Side-chain replacements in a minibinder against a DUF7793 protein

The target was the DUF7793 domain-containing protein from Cryomorpha ignava.

Target sequence: MKLRSIFDRMKKQRLTDTNFEFHLDDRGFYYLRLKEGEEFNMKDIKNINLFILENRDSFQKPFLIEFGYGSTISDGVQEHLTNSANRFSTADAILISTYAHQLIAKFYIRHYKPTKPTKIFESIFEALEWIEKQG

Starting binder sequence: HRTEAEARAAAAKTLAFDEDFVDGILARGRRTGNDTLLANIPKTRETLADLLDDAENGGDLTADEIVQRAERAMDELISYVN

Structure prediction before any mutation:
């Protein structure tokens, strides 16, 4: 077995852009992290969908969605989420770490009418514990 | 607060997103050799096209019903991915 072939098999299943990072965590959930001060847009949803669809592994899993300090979602994303479920998600854990994001998350849940289990957390430990109970 | 016209416009955007999503699902089906998934693509496309025509040109369905039917069609298609 050639050394190059070994490195190819260690490929990372990670999508990174200027405004977010997305991967399938080894613990069996999708981890979407919105970077500080950046806006999440409809093109990002499309790119994440394509990334998941190009992967041969498990299709639907829980999501952990972390909002970095000062991150936002565009009006287009907000409108989309009122009309469409995240089709790759079995449950959504929304991780926030600041008071400003608490206000945004409350507005999001009031406006977004989730068809799947959805809950807001300040602790990644509690979020992961909840995700395991959804499985 | 949102008018029916605004809701139908939003539904049309959702249907356009769903049609693009079906294209991604087709590509995955071809890469993985998933014949069941591939066989169901035409049915889903026909459903989405009918719903889009209803959203744009008027029909018996409300915007909420259009979105609900699109969601069911997409959920069914996605059930074949695994």
């Amino acid at each position: 077995m050639k050394l190059r072939s070994i490195f190819d098999r260690m490929k990372k299943q990670r999508l990174t852009d200027t405004n977010f990072e997305f991967h399938l965590d080894d613990r069996g959930f999708y981890y979407l992290r919105l970077k500080e001060g950046e806006e999440f847009n409809m093109k990002d949803i499309k790119n994440i969908n394509l990334f998941i669809l190009e992967n041969r592994d498990s299709f639907q899993k829980p999501f952990l969605i972390e909002f970095g300090y000062g991150s936002t979602i565009s009006d287009g994303v907000q409108e989309h989420l009122t009309n469409s479920a995240n089709r790759f998600s079995t449950a959504d854990a929304i991780l926030i770490s600041t008071y400003a994001h608490q206000l945004i998350a409350k507005f999001y849940i009031r406006h977004y009418k989730p068809t799947k289990p959805t809950k807001i957390f300040e602790s990644i430990f509690e979020a992961l514990e909840w995700i395991e109970k959804q499985g | 607060h949102r008018t029916e016209a605004e809701a139908r416009a939003a539904a049309a955007k959702t249907l356009a997103f769903d049609e693009d999503f079906v294209d991604g699902i087709l590509a995955r089906g071809r890469r993985t050799g998933n014949d069941t998934l591939l066989a169901n693509i035409p049915k889903t496309r026909e459903t989405l096209a009918d719903l889009l025509d209803d959203a744009e040109n008027g029909g018996d369905l409300t915007a909420d019903e259009i979105v609900q039917r699109a969601e069911r069609a997409m959920d069914e298609l996605i059930s074949y991915v695994n």

Everything said here about structures and binding comes from computational prediction, not measurement.

1. We began with D to M at position 18, in the binder's first helix, where D18 formed a salt bridge with target R87. Next to the parent, the best design so far, this variant was predicted to bind worse. It could not be placed reliably on the target. Perhaps methionine gave up the charge pairing and offered too little in return.

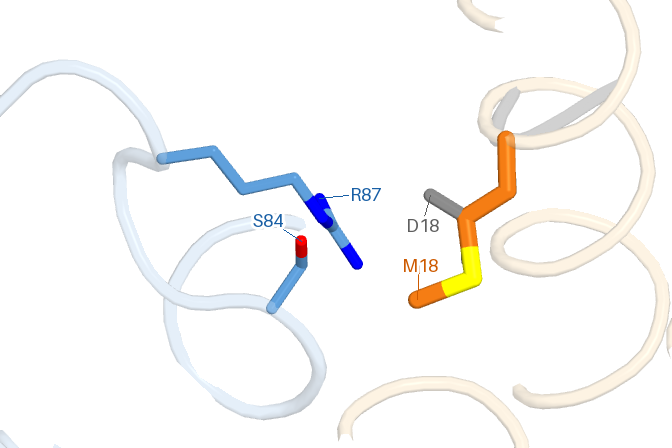
D to M at position 18, overlaid on the parent's pose near target S84 and R87, with the old side chain gray, the new one orange and target residues blue. Dashes in these pictures mark polar contacts in a single prediction; only those that persist from model to model count as bonds in the text.

2. Consider A to I at position 10, also in the first helix, where alanine rested against target E79. Predicted affinity fell below the parent's, and no dependable binding mode emerged. A branched, greasy side chain may have fitted poorly in this polar spot.

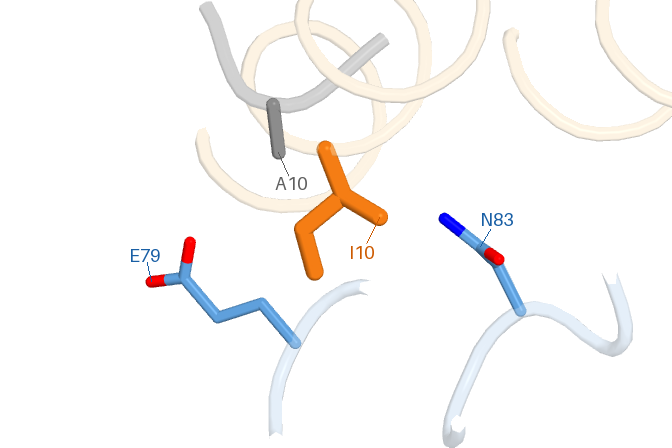
A to I at position 10, with target E79 and N83.

3. At that same contact with target E79 came A to S at position 10. The models suggested that this made the binder far more potent. S10 stayed against E79 and hydrogen-bonded to it, and bonded to target N83 through both side chain and backbone. Binder T14 also gained a hydrogen bond to N83. Serine probably supplied a polar partner with little added bulk. This variant became the parent.

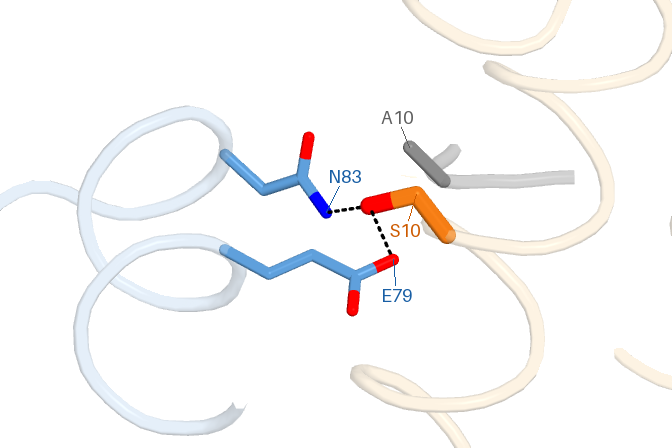
A to S at position 10, with target E79 and N83.

4. In the third helix we had E to N at position 71, where glutamate only grazed target R87. Next to the parent, the variant bound better in the prediction. N71 hydrogen-bonded to R87 and to the backbone of target N83. Unlike a carboxylate, an amide can both donate and accept hydrogen bonds, which likely helped here. This replacement was carried forward too.

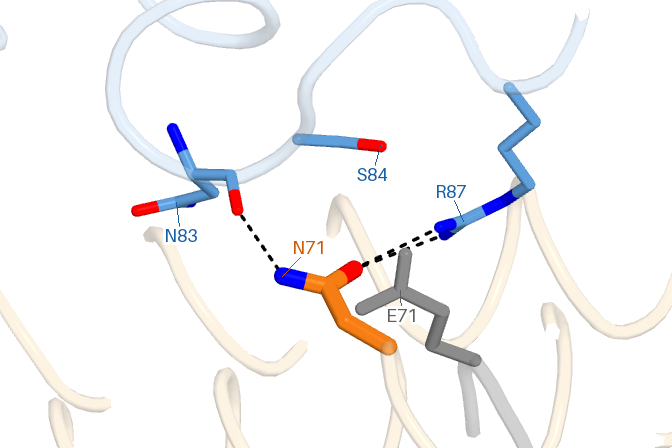
E to N at position 71, with target N83, S84 and R87.

5. Consider S to D at position 10 together with F to W at position 21. S10 bonded to target E79 and N83, while F21, in the first helix, lay against target N49, L53 and F88. Computed affinity dropped sharply relative to the parent, and the variant's placement was uncertain. Aspartate might have repelled E79, or tryptophan might have been too large, but the effects could not be separated.

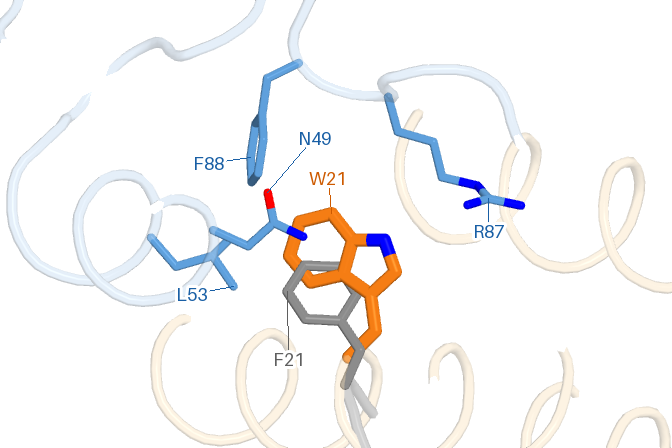
F to W at position 21, with target N49, L53, R87 and F88.

6. Another variant paired S to G at position 10, again at target E79 and N83, with A to R at position 11, where alanine brushed N83. The pair was predicted to leave the binder much less potent than the parent. G10 hardly reached either partner, though R11 lay against N83 and hydrogen-bonded to it. Binder R2 gained a salt bridge to E79 and binder N82 met target F59, but binder K13 lost its bridge to E79 and N71 its bond to the N83 backbone. Losing the serine hydroxyl was a plausible cause, although neither replacement was tested alone.

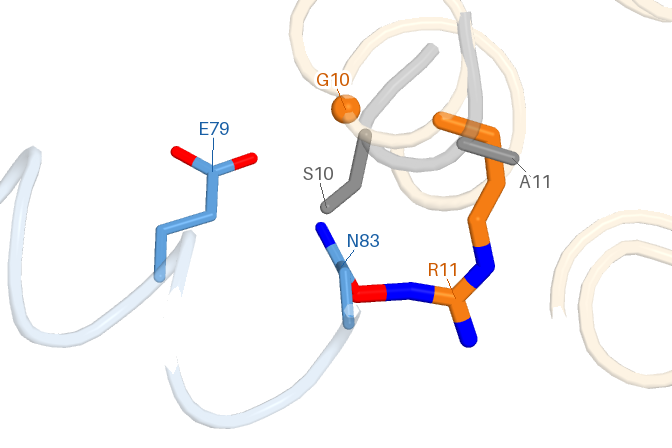
S to G at position 10 and A to R at position 11, with target E79 and N83.

7. Next came R to K at position 2, a loop residue that just skimmed target N83. Variant and parent were predicted to bind about equally well. K2 only brushed target T82 and N83, so keeping the charge at this fringe position apparently changed little. The parent was retained.

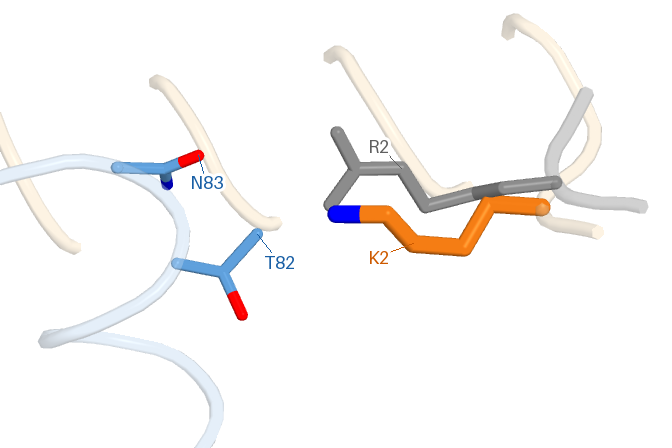
R to K at position 2, with target T82 and N83.

8. Consider N to Q at position 71, where asparagine bonded to target R87 and the N83 backbone. Relative to the parent, modelled affinity was lowered. Q71 lost those bonds and made only faint contact with target A85 and R87. The extra methylene probably carried the amide out of position.

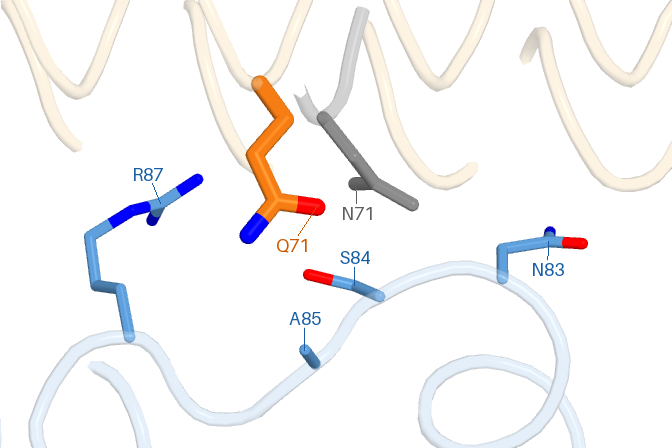
N to Q at position 71, with target N83, S84, A85 and R87.

9. We turned to F to S at position 17, where the first helix set a ring against target M42, I45, K46 and H80. The prediction was for a far less potent binder than the parent. S17 scarcely reached M42 and H80, presumably leaving this largely nonpolar patch unfilled.

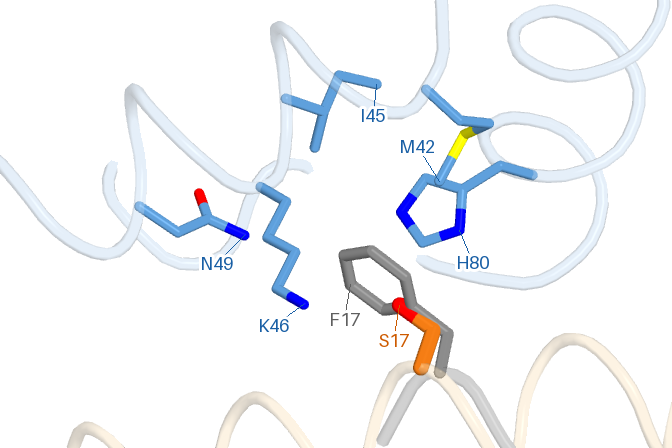
F to S at position 17, with target M42, I45, K46, N49 and H80.

10. The same ring, nestled among those target residues, was changed by F to Y at position 17. Next to the parent, this variant was expected to bind worse. Y17 kept M42, K46 and H80 and hydrogen-bonded to target N49, but lost I45. Binder N82 also settled against target F59. The hydroxyl may have shifted the ring, costing more in fit than the new bond repaid.

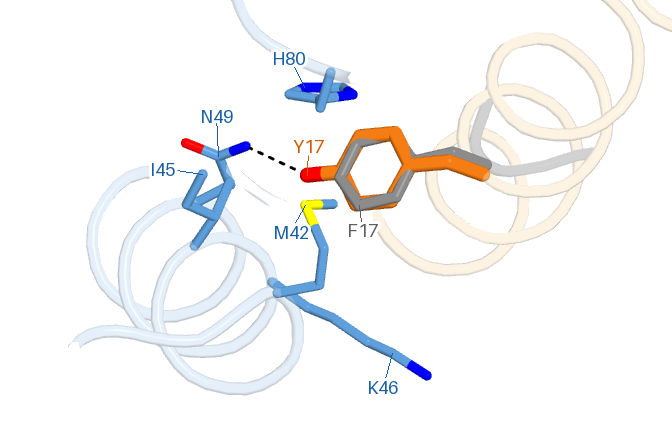
F to Y at position 17, with target M42, I45, K46, N49 and H80.

11. Consider I to T at position 78, in the third helix, where isoleucine leaned on target F59 and R87. Predicted affinity was neither clearly raised nor lowered, and the parent stayed. T78 touched both residues only lightly, suggesting that close packing there contributed little.

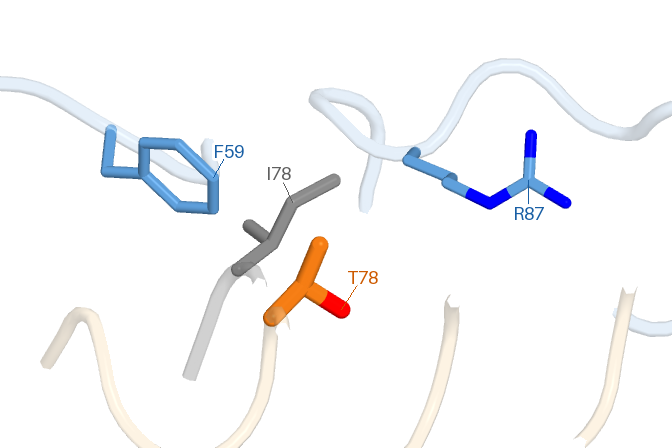
I to T at position 78, with target F59 and R87.

12. Then came R to P at position 28, in the first helix. Arginine lay along target L53 and hydrogen-bonded to the backbone of L53 and N55. In the models, this replacement rendered the binder far less potent than the parent. P28 contacted only target E54. Proline could not donate those bonds and may also have distorted the helix.

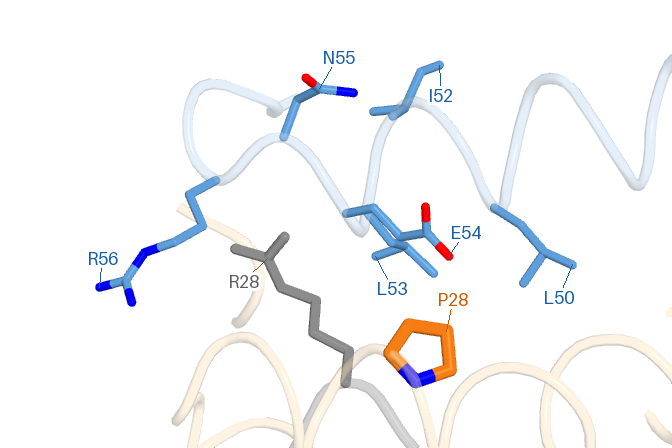
R to P at position 28, with target L50, I52, L53, E54, N55 and R56.

13. One variant combined F to L at position 17, against target M42, I45, K46 and H80, with N to E at position 82, a loop residue grazing target F59. It was predicted to bind worse than the parent. L17 kept only K46 and H80, while E82 rested on F59. Binder T14 gained packing and a hydrogen bond with H80, but S10 and K13 lost their bonds to target E79, and R28 its packing on target L53. Poorer filling by leucine would fit the other results at position 17, though E82 could have contributed.

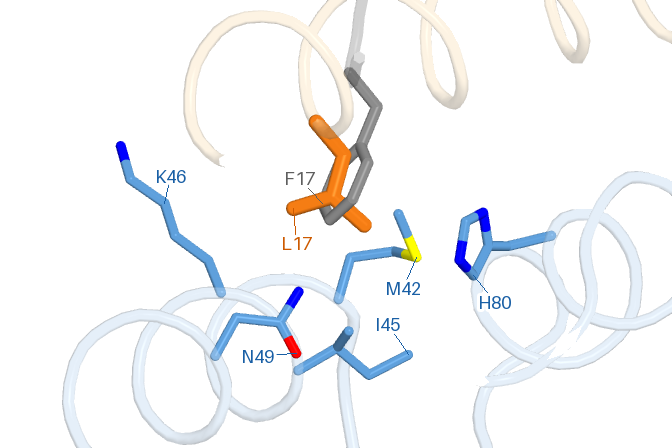
F to L at position 17, with target M42, I45, K46, N49 and H80.

14. Consider I to A at position 25, where the first helix pressed on target L53. Computed affinity stayed about level with that of the parent, which was kept. A25 was almost out of reach of L53, while binder N82 gained contact with target F59. Either the isoleucine mattered little or that gain offset its loss.

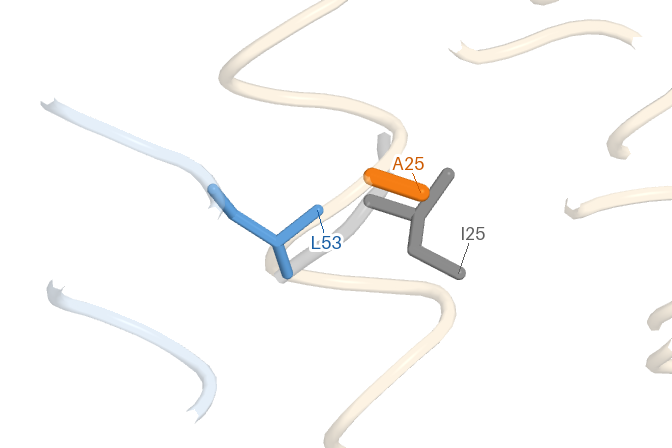
I to A at position 25, with target L53.

15. We returned to the ring on target M42, I45, K46 and H80 with F to R at position 17. The models indicated a less potent binder than the parent. R17 held only M42, although binder I78 picked up target Q60. A flexible, positive side chain probably covered the patch poorly and may have been unwelcome beside K46.

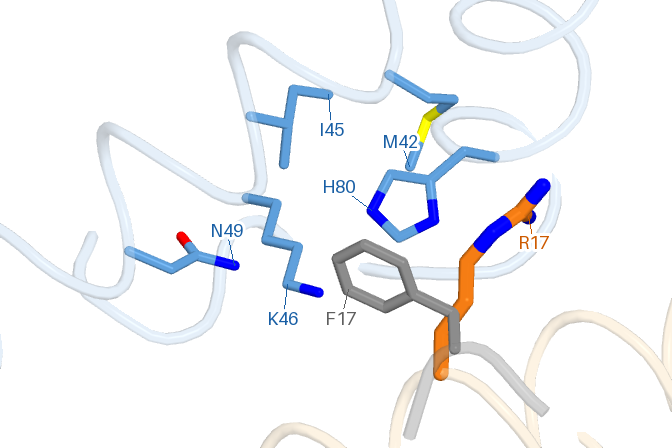
F to R at position 17, with target M42, I45, K46, N49 and H80.

16. Another pairing was D to Y at position 18, at the salt bridge to target R87, with F to L at position 21, against target N49, L53 and F88. Next to the parent, this variant was predicted to bind far better, and it became the new parent. Y18 lay against R87, and L21 kept N49 and F88 but released L53. Binder N71 traded its hydrogen bond to R87 for packing, binder M74 left R87, and I78 gained target Q60 and F88. An aromatic ring may have suited arginine's flat, charged group better than methionine had, and leucine may have let the helices settle differently. Neither replacement could be credited alone.

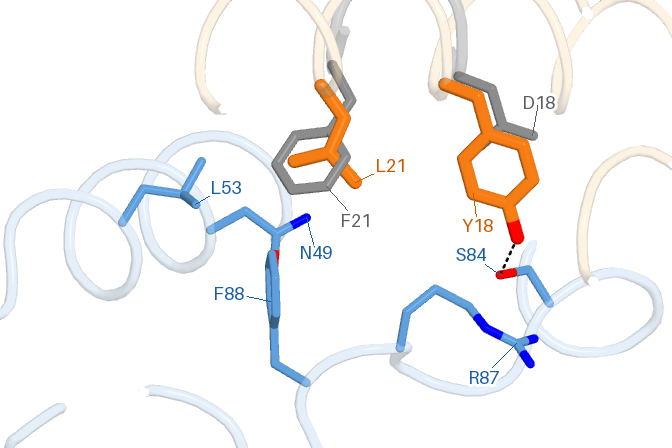
D to Y at position 18 and F to L at position 21, with target N49, L53, S84, R87 and F88.

That variant was the best overall, carrying S10, Y18, L21 and N71. It was predicted to bind far better than the starting design, through a confidently modelled interface.

Final binder sequence: HRTEAEARASAAKTLAFYEDLVDGILARGRRTGNDTLLANIPKTRETLADLLDDAENGGDLTADEIVQRANRAMDELISYVN

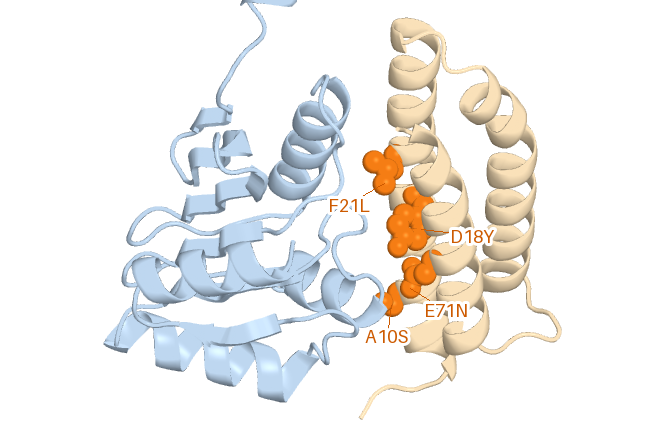
The final complex, with the target pale blue, the binder pale orange and side chains differing from the start as orange spheres.

So what did this target want? At target E79 and N83, the predictions favored a small hydroxyl side chain at binder position 10, accompanied by K13 and T14, and a short amide at position 71 to reach the N83 backbone. They favored phenylalanine at position 17 on target M42, I45, K46 and H80, and arginine over proline at position 28, by the backbone of target L53 and N55. Around target R87 and F88, they preferred Y18 and L21 as a pair, with binder D75 forming a salt bridge to R87 in the final model.

The predictions argued against isoleucine at position 10, methionine at 18, glutamine at 71, and smaller, more polar or charged substitutes for F17. Aspartate and glycine at 10, arginine at 11, tryptophan at 21 and glutamate at 82 fared poorly, but only in combinations. Positions 2, 25 and 78 tolerated the replacements tried, with little predicted effect on binding.